The target is the HalOD1 output domain-containing protein of Halegenticoccus soli.

Target sequence: MTTEETPRESDPSRYRLRPFELPSEGVYFAVAAAKNCSPLELQPLDVAIDPDALDALFRSDRGAEALRLTFRYCGREVVVSPDEIRVCDRRAAEPEPVDD

Starting nanobody, numbered sequentially along the chain: QVQLVESGGGLVQPGGSLRLSCAASGFTLGEYSTGWYRQAPGKQRELVARFGLFGKINYADSVKGRFTISGDNAKNTVYLQMNSLKPEDTAVYYCNAFPLVYGGGTYPVDYWGQGTQVTVSS

Modelled complex:
């Protein structure tokens, strides 16, 4: 039984940015993982948000620890944090039984 | 097996130029995001230049206008042309690649070259 590498469990709703990774590229990878496709098949990010502006906003030299940006892209809600990108399915919340 | 082999480092005077090469094997460069990073003594590793998605090229602010990344897919080689070199460019330069295409359920794995020393001194 070999566990030498701790494989990231499948969690398509969360994507941890690497220290050198641009948020705009992380969005492509995170959304592609959630949709089980290639990042190259996605619509350009700039239809939803300016990628250069996104990258500039989250530059780590500014200490933007509390910064969080939410936008819609490829039919998903995307939440960008300094070290993580979350891709939320608008239907991810389980329907609550409203008729107790 | 993925391999990245850097070359072209060396000693150069301020204001000089160097061209680094990164020869790749075991994958097609067009299917990987490739780029250059550097680590100077006493500093953290930082991005220098990277081929991103959709043909976009990303440069660190500190090298814009002086460094140019280019590639030759037929030779599976990525280049970094470094002009107007400054003493603060002194670092070990690393070639890096990770896949642009992956299915859900697998996390991208980075591949690194051995590094090549660039020293800018009078």
């Amino acid at each position: 039984m070999t566990t030498e590498e701790t494989p990231r469990e499948s969690d398509p709703s969360r994507y941890r940015l690497r220290p050198f990774e641009l948020p705009s590229e992380g969005v492509y990878f995170a959304v592609a993982a959630a949709k089980n496709c290639s990042p190259l098949e996605l619509q350009p990010l700039d239809v939803a948000i300016d990628p250069d502006a996104l990258d500039a906003l989250f530059r780590s030299d500014r200490g933007a620890e509390a910064l969080r940006l939410t936008f819609r892209y490829c039919g998903r809600e995307v939440v960008v944090s300094p070290d993580e990108i979350r891709v939320c399915d608008r239907r991810a919340a389980e329907p609550e039984p409203v008729d107790d | 097996q993925v391999q990245l082999v850097e070359s072209g480092g060396g000693l150069v005077q301020p204001g000089g130029s160097l061209r680094l090469s990164c020869a790749a094997s075991g994958f097609t460069l067009g299917e990987y995001s490739t780029g250059w990073y550097r680590q100077a003594p006493g500093k953290q590793r930082e991005l220098v230049a990277r081929f991103g998605l959709f043909g976009k090229i990303n440069y660190a602010d500190s090298v814009k206008g002086r460094f140019t990344i280019s590639g030759d897919n037929a030779k599976n080689t990525v280049y970094l042309q470094m002009n107007s070199l400054k003493p603060e460019d002194t670092a070990v330069y690393y070639c890096n690649a990770f896949p642009l295409v992956y299915g859900g359920g697998t996390y991208p794995v980075d591949y690194w070259g051995q590094g090549t020393q660039v020293t800018v001194s009078s």

All structures and binding effects described here were computed, and none is an experimental measurement.

The first mutant combined F54→Y in CDR2 with G103→S and P108→W in CDR3. F54 had rested against target Y28 and L40, while G103 grazed target N36, and P108 target Y15 and R18. Predicted affinity decreased relative to the reference, the best design so far and here the starting nanobody. The complex could not be modelled reliably, leaving the cause unknown.

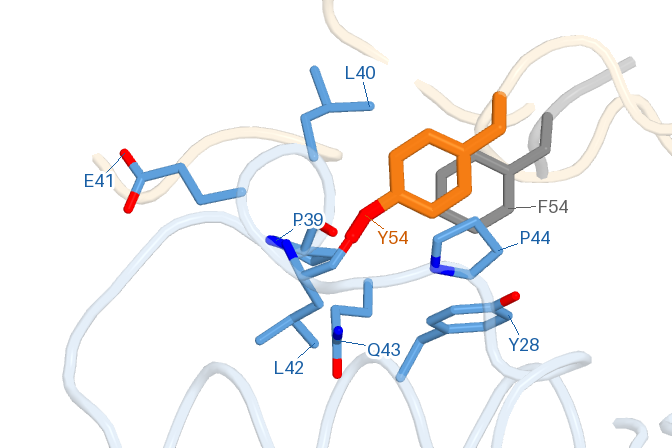
F54→Y near target Y28, L40 and P44, with the old side chain gray, the new one orange and target residues blue. In every panel, a dashed line is a polar contact in that particular model; the description keeps to bonds found in a majority of the models.

Next came F54→I, G103→K and V109→W. F54 had supplied an aromatic ring beside target Y28 and L40, G103 had skimmed target N36, and V109 had no consistent partner. The calculation disfavored the mutant and gave no dependable placement. Isoleucine keeps the hydrophobicity but not the flat face, which may have mattered.

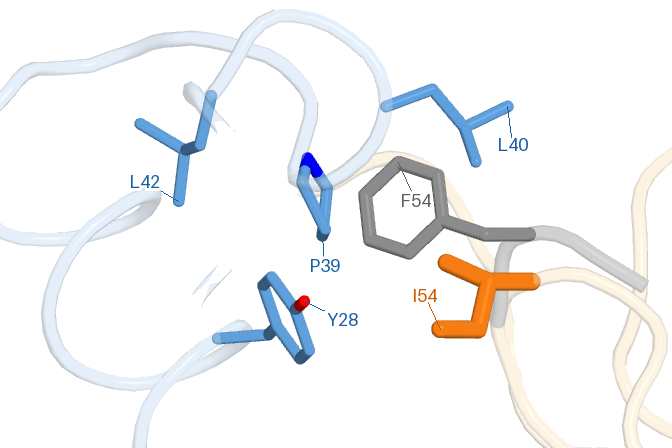
F54→I beside target Y28, P39 and L40.

K56→D and Y102→L replaced a CDR2 lysine paired with target D52 and a CDR3 tyrosine that lay against target F29 and hydrogen-bonded to its backbone. This mutant was predicted to bind worse. Its binding mode was uncertain, but an aspartate facing target D52 would plausibly turn attraction into repulsion.

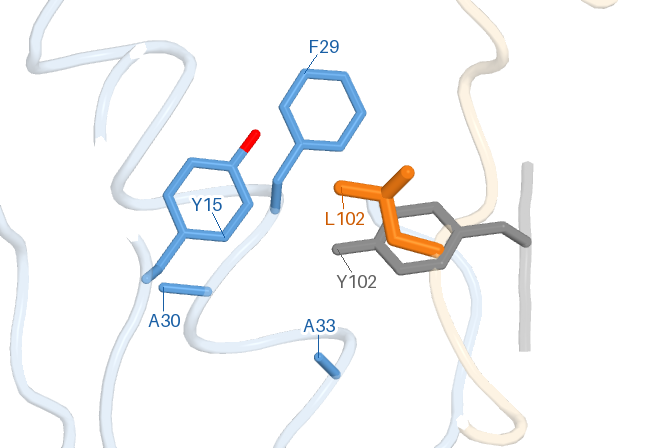
Y102→L near target F29 and A33, overlaid on the reference pose.

F54→D, Y102→V and V109→D removed the rings that met target Y28, L40 and F29, along with a valine that had no regular contact. The set was expected to reduce affinity. No trustworthy complex emerged, though burying a charge at binder position 54 would probably be costly.

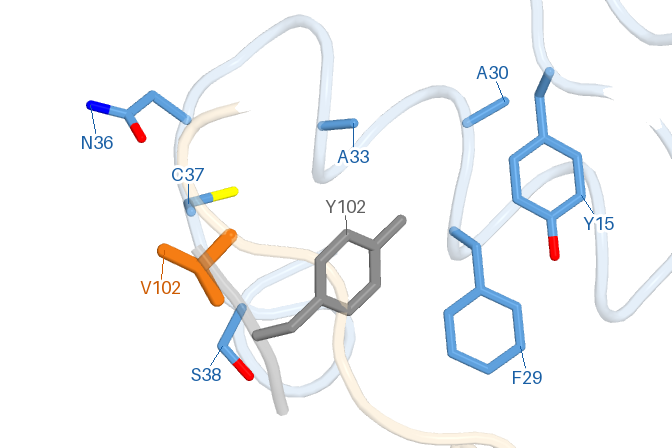
Y102→V near target F29, A30 and A33.

Within CDR3, L100→E, G103→S and Y107→I were tested together. L100 had lightly brushed target F29, S38 and P39, G103 had grazed target N36, and Y107 had leaned on target R8. The replacements were predicted to diminish binding. The docking was too uncertain to interpret, although glutamate seems ill suited to the largely nonpolar neighbors of L100.

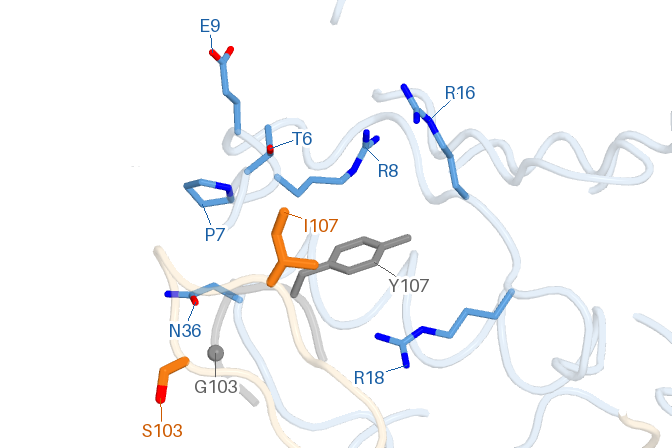
Y107→I and G103→S near target R8, R16 and N36, overlaid on the reference pose.

L53→R, F54→S and Y102→E put polar side chains in place of those touching target Y28 (L53 and F54), L40 (F54) and F29 (Y102). Predicted affinity fell, and the nanobody found no convincing position. Stripping so much nonpolar surface from the target's aromatic patch was a likely contributor.

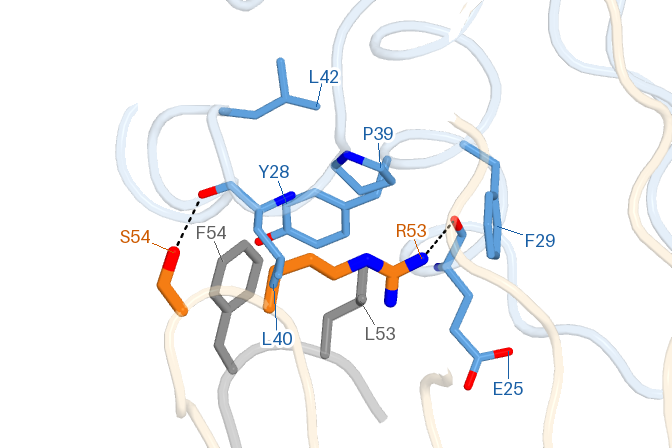
L53→R and F54→S beside target Y28, F29 and L40.

F54→Y, Y107→W and D110→E were chemically conservative. F54 had contacted target Y28 and L40, Y107 had met target R8, and D110 had lain against target R18 and F20, forming a salt bridge with the arginine. The mutant was disfavored by the calculation, with no reliable structure to show why. Each replacement added bulk, which might have upset the fit.

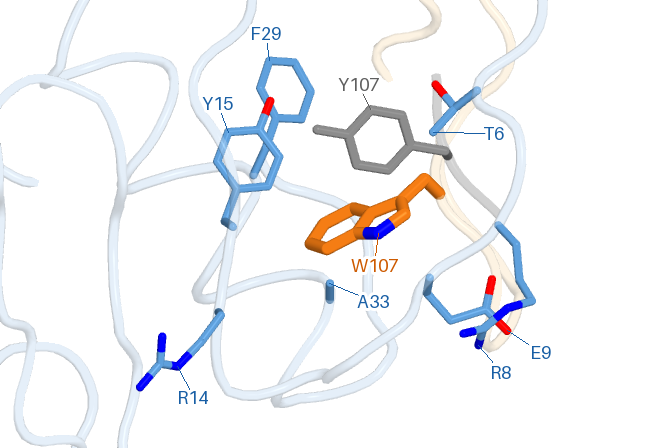
Y107→W near target R8, R14 and Y15.

L53→I, P99→G and Y107→N altered a leucine against target Y28, a proline at the edge of target F29 and the tyrosine beside target R8. Predicted affinity was essentially unchanged, so the reference stayed. In a shifted pose, I53 reached target Y28, F29, P39 and L40, binder S33 hydrogen-bonded to target E25, and binder F98 and L100 gained contacts. N107 had no partner and binder Y102 left target F29, so gains and losses may have cancelled.

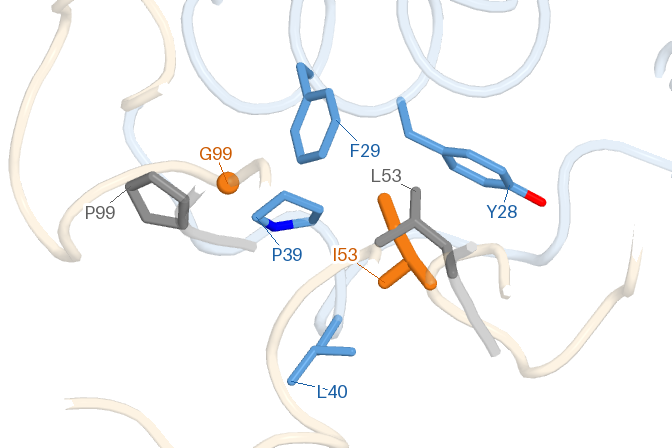
L53→I and P99→G near target Y28, F29, P39 and L40.

The pair L53→N and F54→Y changed both CDR2 residues lying against target Y28, the second of which also touched target L40. The calculation predicted worse binding and could not settle on a complex. Both replacements added polar groups, perhaps unwelcome on this hydrophobic surface.

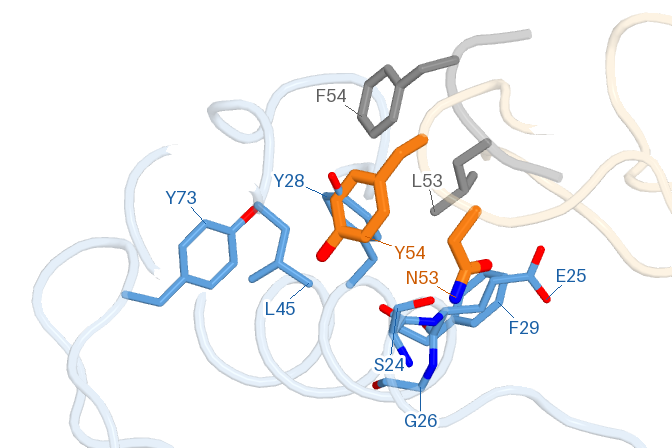
F54→Y and L53→N near target E25, Y28 and F29, overlaid on the reference pose.

Y102→V returned alongside V109→Q, replacing the tyrosine bonded to the target F29 backbone and a valine with no lasting contact. Predicted binding stayed about level, and the reference was retained. Neither new residue engaged the target, but the pose moved and binder L53 gained target L40. Y102 thus appeared dispensable, pointing to the aspartates as the likelier problem in the earlier Y102→V mutant.

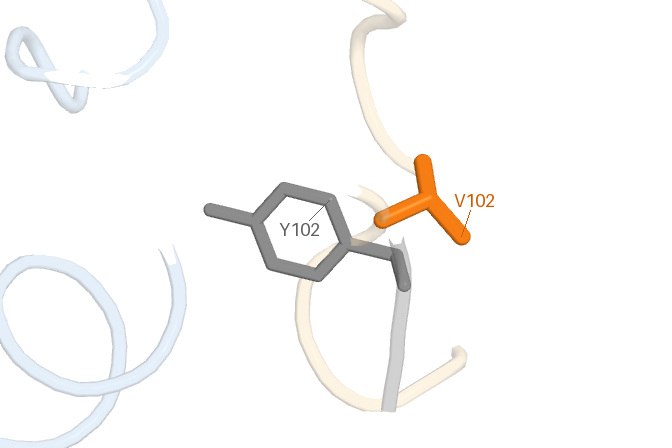
Y102→V with the old binder overlaid on the new pose and no target residue close enough to draw.

L53→H and D110→T replaced the leucine on target Y28 and the aspartate that contacted target F20 and paired with R18. Together they were expected to reduce affinity. No credible pose was obtained; the loss of the charge pair or a more polar residue at binder position 53 could have been responsible.

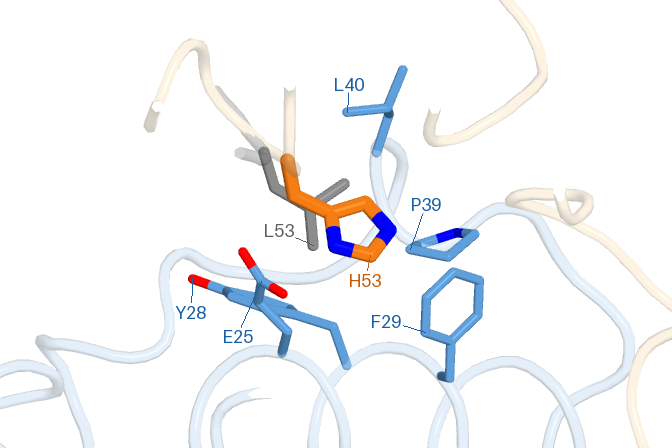
L53→H beside target E25, Y28 and F29.

K56→R and N58→V changed two CDR2 residues, the lysine bridging to target D52 and an asparagine against target L22. Predicted affinity increased greatly, and this mutant became the reference. R56 formed salt bridges with target E25, D52 and D55, hydrogen-bonded to S24 and lay against P51, while V58 kept the contact with target L22. Binder F54 gained target Q43 and P44, binder R45 gained target F20, and binder Y102 left target F29. Arginine's broad guanidinium group probably suited the acidic cluster and valine the nonpolar leucine, though their contributions were not separated.

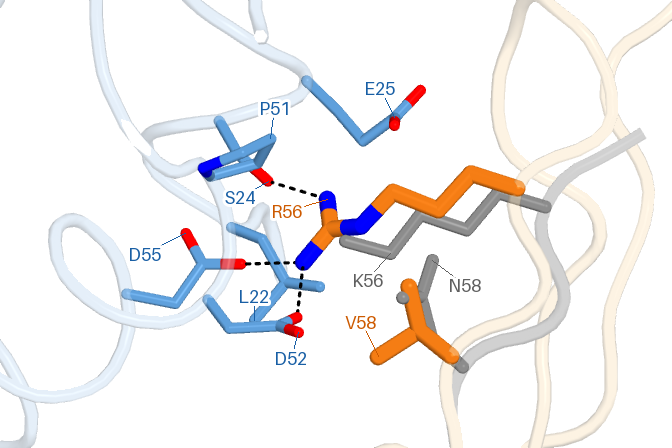
K56→R and N58→V among target L22, S24, E25, P51, D52 and D55.

R56→K and V58→E then altered the arginine in that acidic cluster and the valine on target L22. This mutant was predicted to bind far worse. K56 only grazed target D52, E58 stayed against target L22, and binder F54 lost target Q43 and P44. Binder R50 gained a salt bridge to target E25, but positive charge alone apparently could not reproduce the arginine's network. A carboxylate beside leucine may have added to the cost.

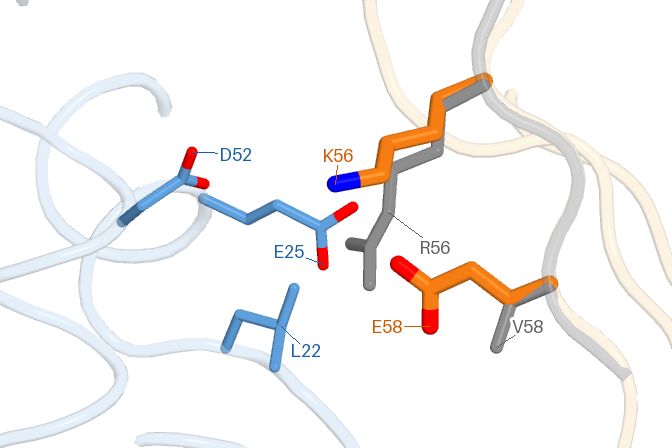
R56→K and V58→E near target L22, E25 and D52, with the old binder overlaid on the new pose.

Y107→E and D110→T were made in CDR3. In the current reference, Y107 lay against target Y15 and hydrogen-bonded to the R14 backbone, while D110 paired with target R18. The calculation strongly disfavored the mutant. The pose shifted, E107 merely brushed target R16, and T110 touched target R18 without a salt bridge. Binder R56 also lost its bridge to target E25. Removing two CDR3 anchors together probably explained the drop.

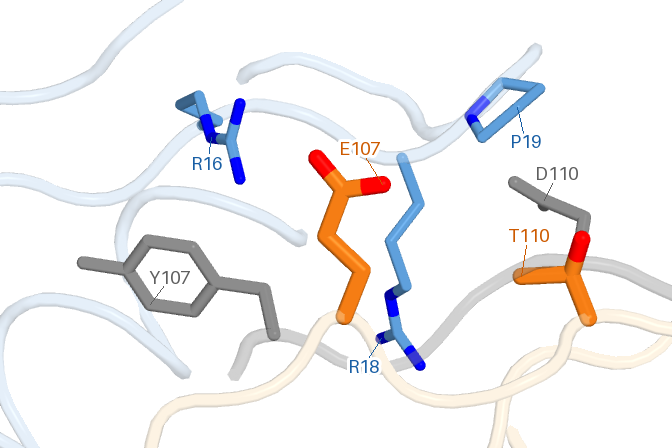
Y107→E and D110→T near target R16, R18 and P19, with the old binder overlaid on the new pose.

F54→N, Y107→L and P108→W replaced the ring contacting target Y28, L40, Q43 and P44, the tyrosine at target R14 and Y15, and a proline without a stable partner. They were predicted to diminish binding sharply. In an altered pose, N54 hydrogen-bonded to target Y28 and kept P44 but lost L40 and Q43, and L107 disengaged. W108 met target Y15 and made a backbone hydrogen bond to R18, seemingly too little to offset the two lost rings.

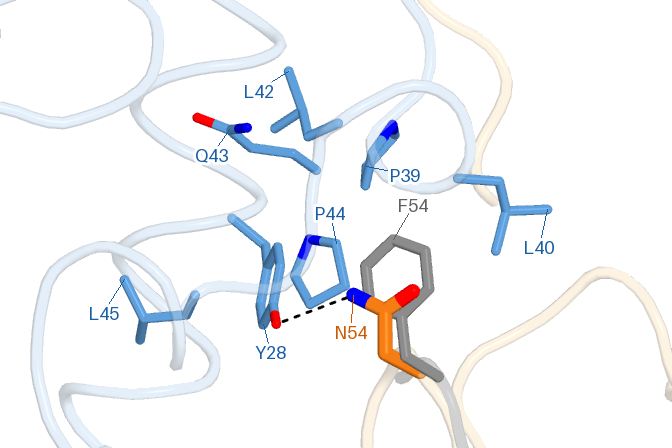
F54→N beside target Y28, L40, Q43 and P44.

G52→P and R56→Y changed a CDR2 glycine just within reach of target E25 and the arginine engaging target S24, E25, P51, D52 and D55. Predicted affinity decreased steeply, and no reliable complex was found. Tyrosine cannot form those salt bridges, and proline may have distorted the loop.

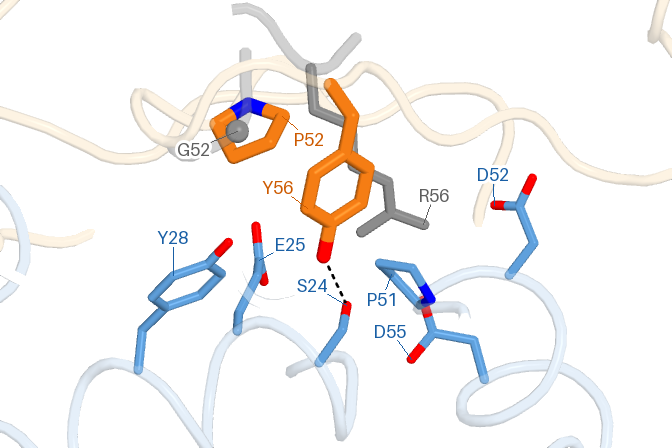
R56→Y and G52→P near target E25, D52 and D55.

P99→G, G103→D and G105→N involved CDR3 residues with little contact: P99 skimmed target F29, G105 skimmed target S10, and G103 had no regular partner. The combination was expected to enhance affinity and became the reference. G99 still only brushed target F29, and D103 and N105 made no lasting contacts. Binder S33, however, settled against target E25 and F29 and hydrogen-bonded to E25, while binder F54 lost target Q43, L100 lost target L40, and R56 lost its bridge to target E25. The benefit was probably indirect, through loop shape. The S33 bond had also appeared in the earlier P99→G mutant, but no single replacement could be credited.

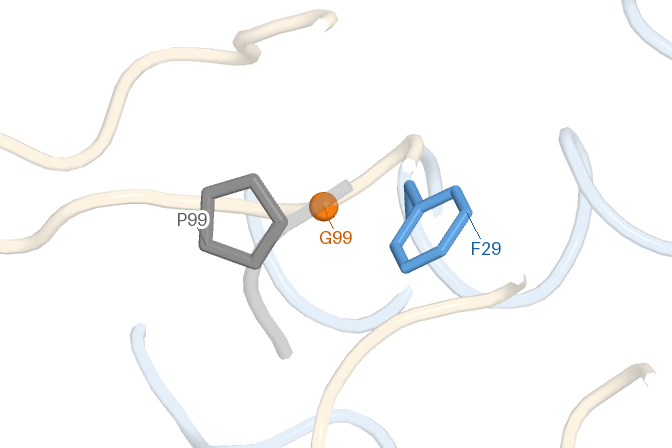
P99→G beside target F29.

F98→V and Y102→L replaced a CDR3 ring spanning target R18, F20, E21 and F29 and a tyrosine that by now only grazed target N36. The mutant was predicted to bind worse. V98 kept only target F29, and binder S33 and R45 lost their packing with target E25 and F20, respectively. Although L102 gained target C37 and S38, valine was probably too small to fill the phenylalanine's space.

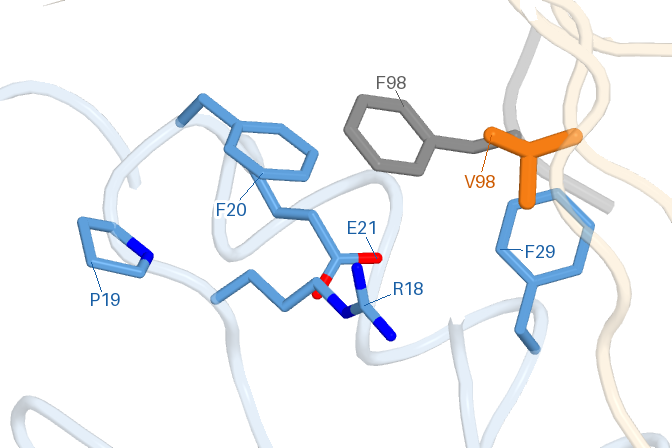
F98→V among target R18, F20, E21 and F29.

S33→T in CDR1 and T106→G in CDR3 changed the serine nestled against target E25 and F29 and a threonine that touched target A33 and hydrogen-bonded to N36. The calculation disfavored the pair. The pose moved, T33 lost its contacts and G106 only skimmed target A33. Binder L53 and L100 left target F29, although binder R50 paired with target E25. The added methyl may have crowded binder position 33, while glycine removed the hydroxyl at 106.

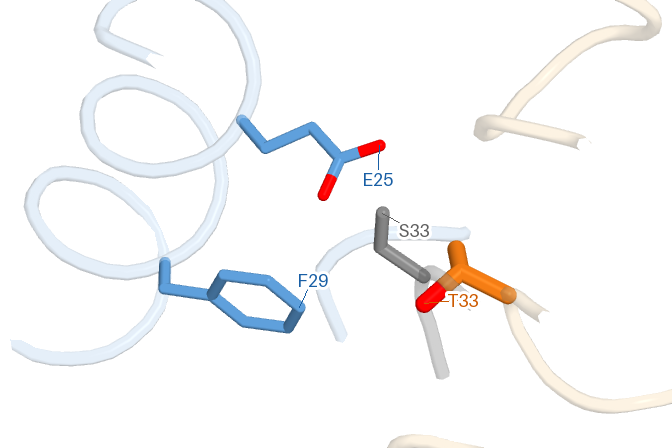
S33→T beside target E25 and F29.

The best design carried K56→R, N58→V, P99→G, G103→D and G105→N. It was predicted to bind far better than the starting nanobody, with moderate confidence in the modelled interface.

Final sequence: QVQLVESGGGLVQPGGSLRLSCAASGFTLGEYSTGWYRQAPGKQRELVARFGLFGRIVYADSVKGRFTISGDNAKNTVYLQMNSLKPEDTAVYYCNAFGLVYDGNTYPVDYWGQGTQVTVSS

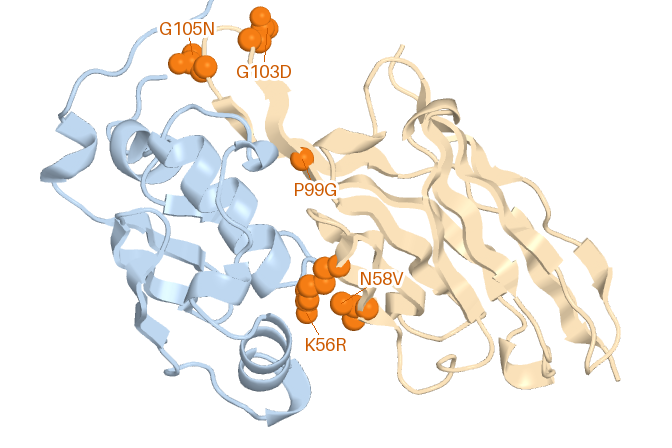
The final complex, with the target pale blue, the binder pale orange and side chains that differ from the start as orange spheres.

On this target, the predictions favor a binder that combines charge pairing with hydrophobic coverage. Arginine at binder position 56 suits target S24, D52 and D55, with valine at 58 against target L22. The target's Y28, F29, P39 and L40 surface favors leucine or isoleucine at binder 53 and phenylalanine at 54. Target F20 is covered by the large ring of binder F98 and by framework Y37, R45 and W112, while binder D110 pairs with target R18. Binder S33 and T106 provide compact hydrogen-bonding side chains for target E25 and N36.

Binder positions 102 and 109 appear more tolerant, and the CDR3 combination G99, D103 and N105 is favored despite making little contact. The calculations argue against giving up R56, putting polar residues at 53 or 54, shrinking F98, or removing Y107 and the charge at 110 together. Because every mutant carried several replacements, these preferences remain inferences from combinations.